Target, a putative coenzyme F420-dependent oxidoreductase from Alphaproteobacteria: MKLGIHIPQIGRKAGPEAVRRGARQAEDLGYDNIWVNDHLAIPHDAPYPPSKSFYEPLITLTWAAAATSRVELGTSVLVLPLRIPAHLAKELATLDLLSDGRLILGAGVGWMEAEFDAMGVPFHDRGARTDDIINILRACWGEDPISYRPTTVTAALDGIRALPQPERKIPIWVGGNSKPALRRAKALGDGWHGTRVPMDQIDPIVEDLRAARGKDFVVSMRLFWDPLEDDQNALKEMADGYATSGVDALILEPRQRALDDWLLAVEKLWNLLQPWHG

Starting minibinder: SLLEKFEKAEREYHRAYEEFFELQNTFGEPDDDDDDDEDDEENQKALEKAHEKLMKAYEVYKKEEEKLEKQ

Predicted structure:
């Protein structure tokens, strides 16, 4: 099973050195991939998430890409409806080219209506917008010139060039555990990016995804975990359960707020999960 | 101590957020399939309970933060 880790992007632990050191340490330990979250605009008085400070995910991954040479670079997940599609296609193609083909696009519909309001984007059609944006991304990366007629209010493309294009297929892992999210993953994704699906529910999901898309379709699982405070045996049981169920990648987000504690947590997680190193 | 109470409240708030986030990823996007209306009600009740737990934990965290800042 491949192992991934979120890097220091959020709150007090974030910084230029922190991102570089965190990315390099994860690579040097042997992690397969590194990850960032996405929030662009959070209301001042929102009761959650716990931090209001997020580095922009694509800029953060670009900074990390420059400090690394092997580790894959992922979004867990990018909220597609908040982005301008042709601009996003260029950003992702550029990042993939600059990183020598290490990008993984974890893609989601978003959940914070107040963030959509702040960005001036409709919330209730976010599923259909995400579908359109995935199709626009693939058109931009696969055709030159591009024409695409969306089913949402997103602007149509008519004979447009959006160069450069990636030199490979950028993997798109669709996030969310809901029935609509799983349908989206099967229809449009190269993989699925689940969030801590209970071990008694994961087998039917993996079987359904593999029946629809075959063995090359990636199944990934994201979870929050604090290796300094949480039960270590519970993590091992979850890792074993996911690996046995056919999950291809386990991606961990430690809770530490200070960089030095995060660096310790990342090393401890790597050692703790040694039986499941891919 | 005030610091210990704050740190406990902060951890409980973060855990409640994580639990809510996981349920939001599972039940937050509506499915317009009408064949499973009873499951949808139970799922929405679970999401509402997790959100209420989160809001209670947030209020405790904010109160303890204010006490600590007034020191």
């Amino acid at each position: 099973m491949k192992l991934g880790i979120h890097i220091p992007q959020i709150g007090r632990k974030a910084g230029p050195e922190a991102v570089r050191r965190g990315a390099r340490q994860a690579e040097d330990l042997g992690y397969d991939n590194i990850w960032v979250n996405d929030h662009l605009a959070i209301p001042h008085d929102a009761p959650y998430p716990p931090s209001k400070s997020f580095y922009e995910p694509l800029i953060t991954l670009t900074w990390a890409a420059a400090a690394t040479s092997r580790v894959e670079l992922g979004t867990s997940v990018l909220v597609l409806p908040l982005r301008i599609p042709a601009h996003l296609a260029k950003e992702l193609a550029t990042l993939d080219l600059l990183s020598d083909g290490r990008l993984i696009l974890g893609a989601g519909v978003g959940w914070m209506e107040a963030e959509f309001d702040a960005m001036g984007v409709p919330f209730h059609d976010r599923g259909a917008r995400t579908d359109d944006i995935i199709n626009i991304l693939r058109a931009c990366w696969g055709e030159d010139p591009i024409s695409y007629r969306p089913t949402t209010v997103t602007a149509a493309l008519d004979g447009i060039r959006a160069l450069p294009q990636p030199e490979r297929k950028i993997p798109i892992w669709v996030g969310g555990n809901s029935k609509p999210a799983l349908r989206r993953a099967k229809a449009l994704g190269d993989g699925w990016h689940g969030t801590r699906v209970p071990m008694d529910q994961i087998d039917p999901i993996v079987e359904d995804l593999r029946a629809a898309r075959g063995k090359d379709f990636v199944v990934s699982m994201r979870l929050f975990w604090d290796p300094l405070e949480d039960d270590q045996n519970a993590l091992k049981e979850m890792a074993d359960g996911y690996a046995t169920s056919g999950v291809d990648a386990l991606i961990l987000e430690p809770r530490q707020r200070a960089l030095d504690d995060w660096l310790l947590a990342v090393e401890k997680l790597w050692n703790l999960l040694q039986p499941w190193h891919g | 101590s005030l610091l210990e109470k704050f740190e406990k409240a902060e951890r409980e708030y973060h855990r409640a957020y994580e639990e809510f986030f996981e349920l939001q990823n599972t039940f937050g996007e509506p499915d317009d399939d009408d064949d499973d209306d009873e499951d949808d009600e139970e799922n929405q009740k679970a999401l509402e309970k997790a959100h209420e737990k989160l809001m209670k934990a947030y209020e405790v965290y904010k109160k303890e933060e204010e006490k600590l800042e007034k020191q």

All structures and binding outcomes described here come from computation, and none has been measured.

## Round 1

Arg15Asn/Phe27Tyr is predicted to improve binding and becomes the working design. Arg15, in the binder's first helix, forms a salt bridge with target Asp230 but sits near the similarly charged target Arg255. Neutral Asn15 gives up the bridge and hydrogen bonds to Arg255, so relief of charge repulsion may explain the gain. Position 27 has no lasting target contact with either ring, although its contribution cannot be separated out.

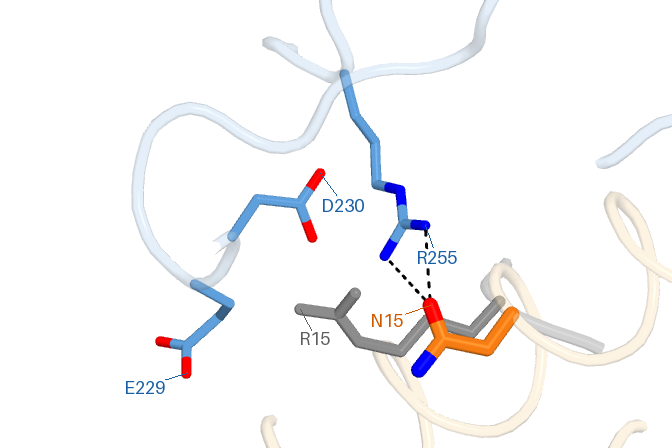
Arg15Asn beside target Glu229, Asp230 and Arg255, with the old side chain gray, the new one orange and target residues blue. Each close-up shows one of several predicted models, with close polar atoms joined by dashes; the description keeps to bonds found in a majority of the models.

## Round 2

Glu10Asp/Asn25Val/Thr26Asn/His51Leu ranks worse than the working design. Near the end of the first helix, Asn25 makes backbone hydrogen bonds with target Asn177 and Ser178, and Val25 loses the Ser178 link. Valine's branched side chain may suit this helix end poorly. Asn26 still hydrogen bonds to target Asn177 but lacks threonine's packing there. In the second helix, Leu51 touches target Tyr48 without histidine's hydrogen bond, while Asp10 preserves a salt bridge with target Arg257.

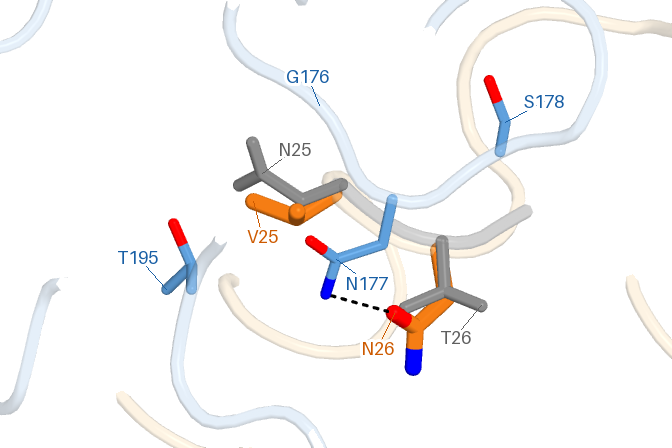
Asn25Val/Thr26Asn near target Asn177, Ser178 and Thr195.

## Round 3

With Arg11Met/Tyr13Lys/Asn25Ser/Pro30Tyr, predicted affinity is much lower. Binder Tyr13 hydrogen bonds to the backbone of target Pro47 and rests against Pro50, whereas flexible Lys13 only grazes these prolines. Met11 cannot retain arginine's salt bridge with target Glu229. The smaller Ser25 keeps the backbone bonds but no longer lies against target Thr195, and loop position 30 remains peripheral. These scattered losses probably add up.

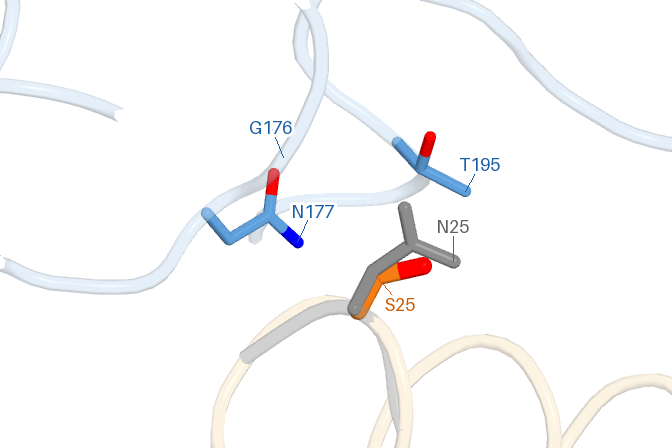
Asn25Ser with target Gly176, Asn177 and Thr195.

## Round 4

Arg11Asn/Tyr17Leu/Asn25Asp/Leu54Trp underperforms by a wide margin in silico. The ring of binder Tyr17 spans target Tyr48, Pro49 and Pro50, but Leu17 reaches only Tyr48, and Asn11 loses contact with target Glu229. Asp25 trades packing against target Thr195 for contact with Asn177 and a salt bridge with Arg196. Trp54 adds contact with target Pro47, yet binder Tyr13 and His14 both leave Pro50. Poorer coverage of this proline-rich loop is a plausible cause.

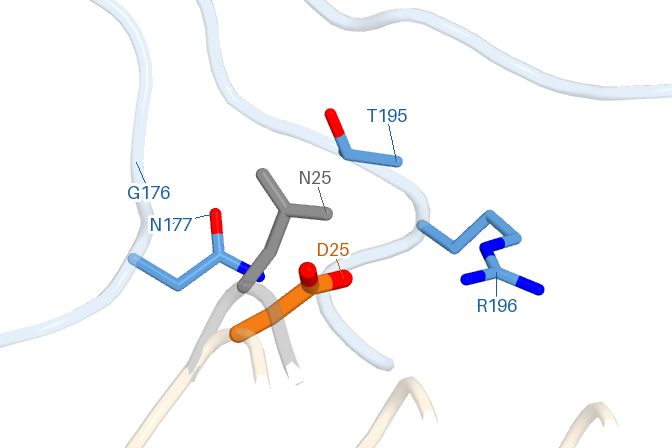
Asn25Asp among target Asn177, Thr195 and Arg196.

## Round 5

Tyr17Phe/Phe20Leu/Glu29Tyr/Pro30Ile is predicted to impair binding severely. Phe17 and Leu20 retain their predecessors' contacts with the target's Tyr48 loop, which points toward the mutations in the binder's own loop. There, Glu29 lies against target Val109 and Pro180 and pairs with Arg184, while Tyr29 loses all of this and merely brushes Arg126. Ile30 gains a backbone hydrogen bond to Arg126, but the binder shifts, and its Asn25, Thr26 and Asp31 shed contacts too.

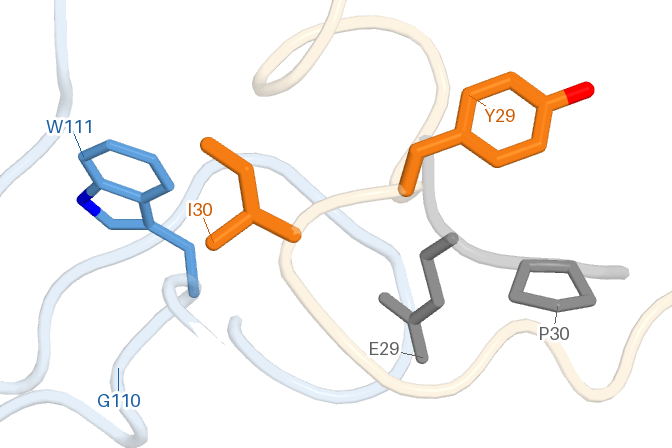
Glu29Tyr/Pro30Ile near target Gly110 and Trp111, with the old binder superimposed on the new pose.

## Round 6

Tyr13Phe/Glu18Asn ranks far worse. Phe13 still meets target Pro50 but has no hydroxyl to offer the Pro47 backbone. In the middle of the first helix, Glu18 forms salt bridges with target Arg196 and Arg255, which Asn18 replaces with packing against the former and a hydrogen bond to the latter. Binder Asn15 also loses its bond to Arg255. Both mutations remove polar interactions, and either could drive the drop.

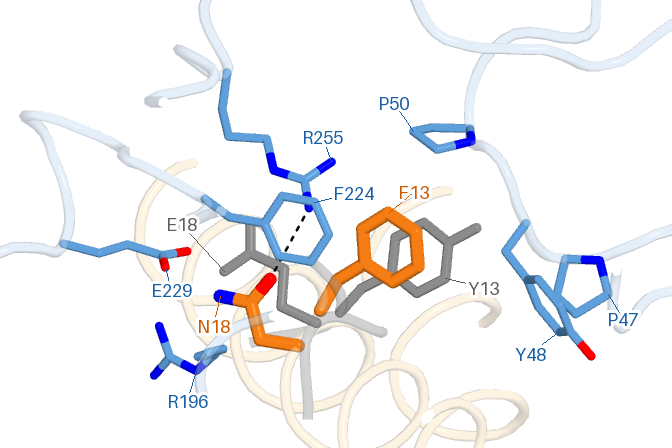
Tyr13Phe/Glu18Asn with target Pro47, Pro50, Arg196, Phe224 and Arg255.

## Round 7

Predicted affinity is lower for Phe21Trp/Glu22Pro. Binder Phe21 nestles among target Trp111, Thr195, Arg222 and Phe224, while the larger Trp21 touches only the aromatic residues. Pro22 forfeits glutamate's salt bridge with target Arg196. Proline may also distort the helix, which would fit binder Gln24 leaving Trp111 and Asn25 leaving Asn177 and Thr195.

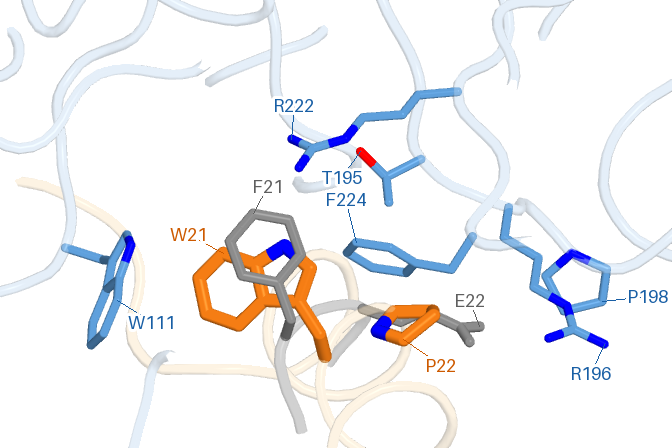
Phe21Trp/Glu22Pro beside target Trp111, Thr195, Arg196, Arg222 and Phe224.

## Round 8

Tyr13Asn/His51Phe underperforms the working design in silico. Asn13 appears too short to replace tyrosine, losing the hydrogen bond to target Pro47 and making little contact with Pro50. Phe51 settles against Pro47 instead of hydrogen bonding to target Tyr48, and binder Phe20 moves from Tyr48 to target Trp111. As with lysine and phenylalanine at position 13, a poorer result accompanies loss of the Pro47 bond.

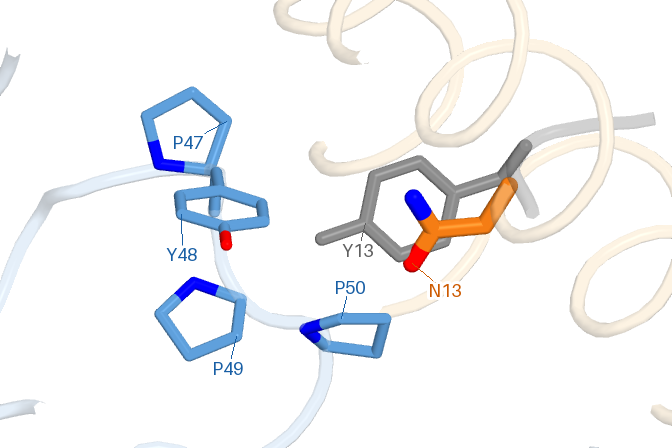
Tyr13Asn along target Pro47, Tyr48, Pro49 and Pro50.

## Round 9

Thr26Glu/Glu29Trp/Asp31Leu/Tyr58Phe ranks much worse. Its placement on the target is too uncertain for new contacts to be read. In the working design, Thr26 hydrogen bonds to target Asn177, Glu29 and Asp31 pair with target Arg184 and Arg183, and Tyr58 rests on target Pro47. Replacing the loop acids with hydrophobic residues rules out their salt bridges, a possible reason for the result.

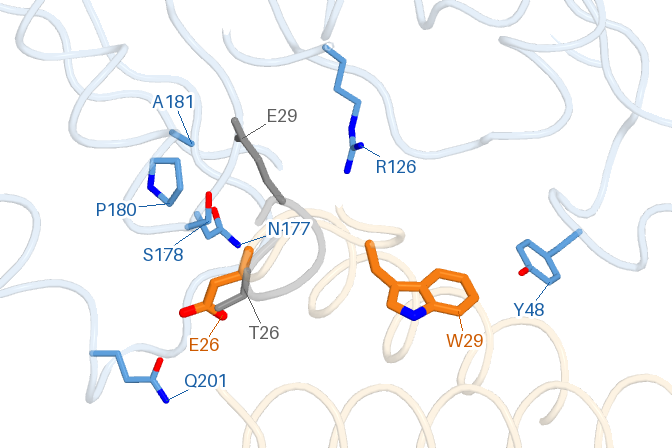
Thr26Glu/Glu29Trp near target Asn177, Ser178 and Pro180, with the variant overlaid on the earlier design's pose.

## Round 10

Tyr17Trp/Phe21Glu/Leu54Ile/Tyr61Phe is predicted to impair binding. Trp17 keeps tyrosine's contacts and extends to target Trp111, Ile54 stays against target Tyr48, and position 61 remains off the interface. The clearest loss is at position 21, where glutamate gains a salt bridge with target Arg222 and still touches Phe224 but leaves Trp111 and Thr195. A charge seems a poor substitute for a ring in this partly aromatic site.

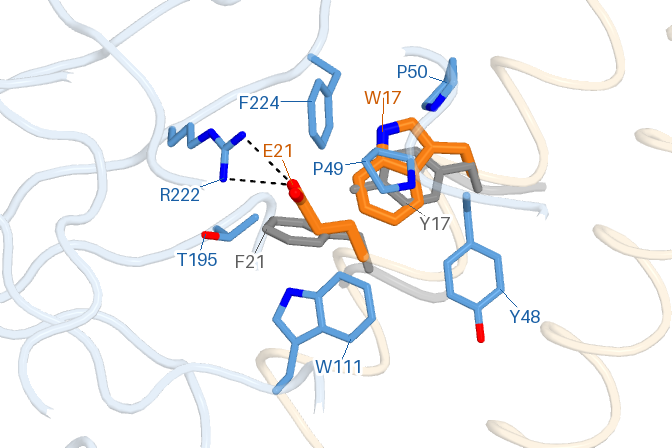
Tyr17Trp/Phe21Glu with target Tyr48, Trp111, Thr195, Arg222 and Phe224.

## Round 11

For His14Tyr/Asn15Trp/Glu19Asp/Glu22Asp, predicted affinity is far lower. In the first helix, Tyr14 keeps histidine's contacts with target Pro50 and Arg255, while Trp15 leans on Arg255 without asparagine's hydrogen bond. Asp19 gains a salt bridge with target Arg196, and Asp22 retains one. Binder Phe21 and Asn25, however, lose touch with target Arg222 and Thr195, respectively. These changes do not readily explain so large a drop.

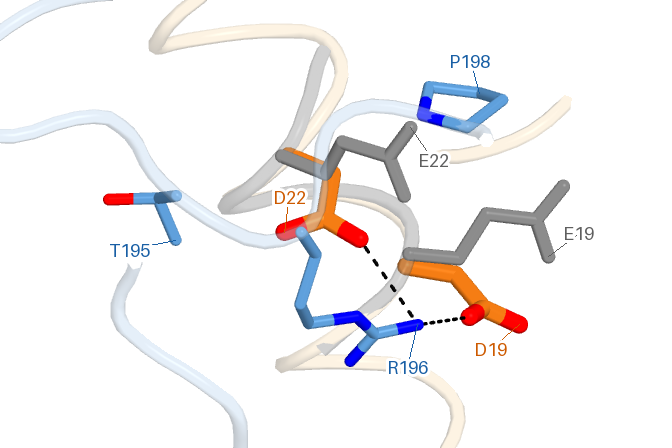
Glu19Asp/Glu22Asp near target Thr195, Arg196 and Pro198.

## Round 12

His14Ile/Glu19Arg/Leu23Ala/His51Leu outperforms the working design in silico and replaces it. Ile14 stays against target Arg255 but leaves Pro50, Arg19 brings a positive charge near target Arg196, and Leu51 gives up the hydrogen bond to target Tyr48. Position 23 stays clear of the target. None of this obviously explains the gain.

The benefit may be indirect, since binder Tyr13 now lies against target Pro47, Phe20 reaches target Trp111, and Asp39 pairs with target Lys179. However, the same Tyr13 and Phe20 contacts appear in poorer variants, including that of round 2, which also carries His51Leu.

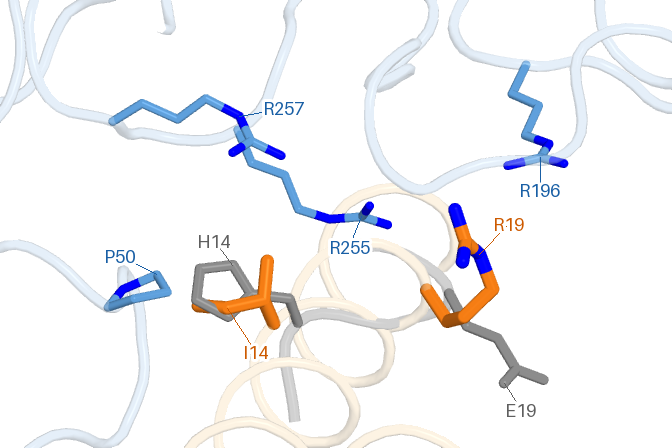
His14Ile/Glu19Arg with target Pro50, Arg196 and Arg255.

## Round 13

Glu18Trp/Leu54Asp ranks worse than the new working design. Trp18 lies against target Phe224 and Arg255 but cannot form glutamate's salt bridge with the arginine. In the second helix, Asp54 hardly reaches target Tyr48, which leucine contacts with its nonpolar side chain. The result suggests that charge belongs at position 18 and hydrophobic surface at 54, though the effects are not separated.

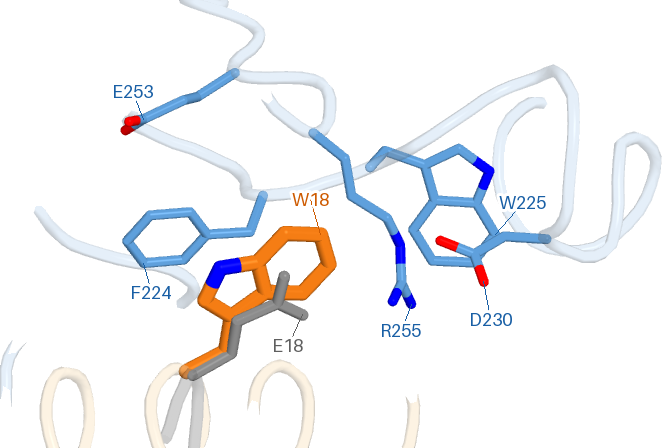
Glu18Trp beside target Phe224 and Arg255.

## Round 14

Glu10Asp/Asp39Glu leaves predicted affinity about the same, and the working design is kept. Glu10 has no persistent target contact in that design, whereas Asp10 forms a salt bridge with target Arg257. At the start of the second helix, Glu39 pairs with target Lys179 just as aspartate does. Both mutations preserve charge, and the added bridge brings no evident benefit.

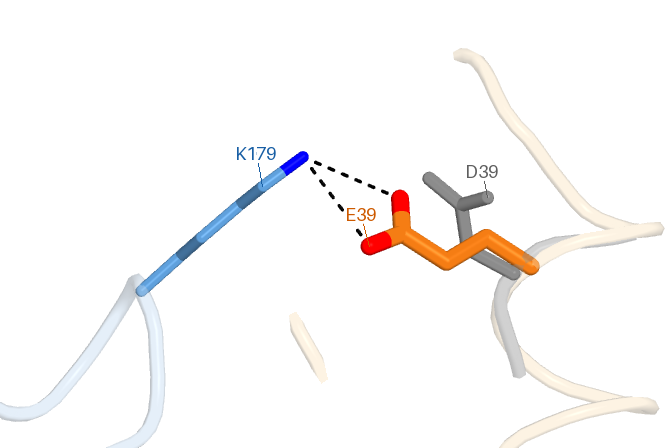
Asp39Glu next to target Lys179.

## What the predictions favor

The best design comes from round 12, carries His14Ile/Arg15Asn/Glu19Arg/Leu23Ala/Phe27Tyr/His51Leu, and ranks better than the start with a confidently modelled interface.

Final sequence: SLLEKFEKAEREYINAYERFFEAQNTYGEPDDDDDDDEDDEENQKALEKALEKLMKAYEVYKKEEEKLEKQ

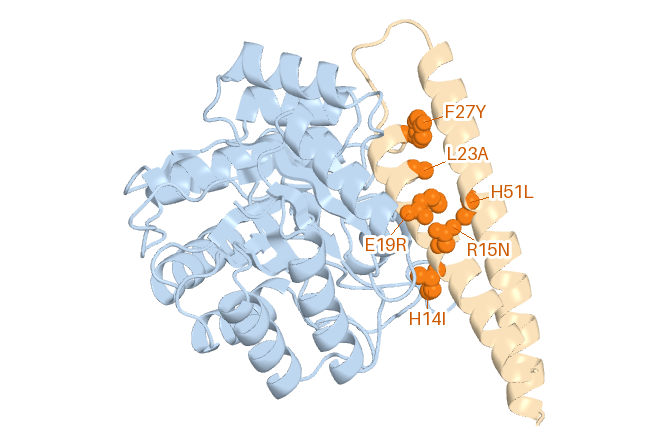
The final complex, with the target pale blue, the binder pale orange and side chains that differ from the start as orange spheres.

Because every round combines mutations, preferences at single positions are inferences. The predictions favor aromatic and nonpolar coverage of the target loop from Pro47 to Pro50, supplied by binder Tyr13, Tyr17, Phe20, Leu54, Met55 and Tyr58, with Tyr13 also hydrogen bonding to the backbone. Phenylalanine suits binder position 21, between target Trp111, Thr195, Arg222 and Phe224. The small polar binder residues Asn25 and Thr26 hold the helix end against target Asn177.

Acidic side chains are favored at binder positions 18, 29 and 31, facing target Arg255, Arg184 and Arg183, and neutral asparagine appears preferable to arginine at 15. The models argue against replacing those acids with bulky hydrophobic residues, shortening the side chains that cover the proline-rich loop, placing proline within the first helix, or trading established packing for an extra salt bridge.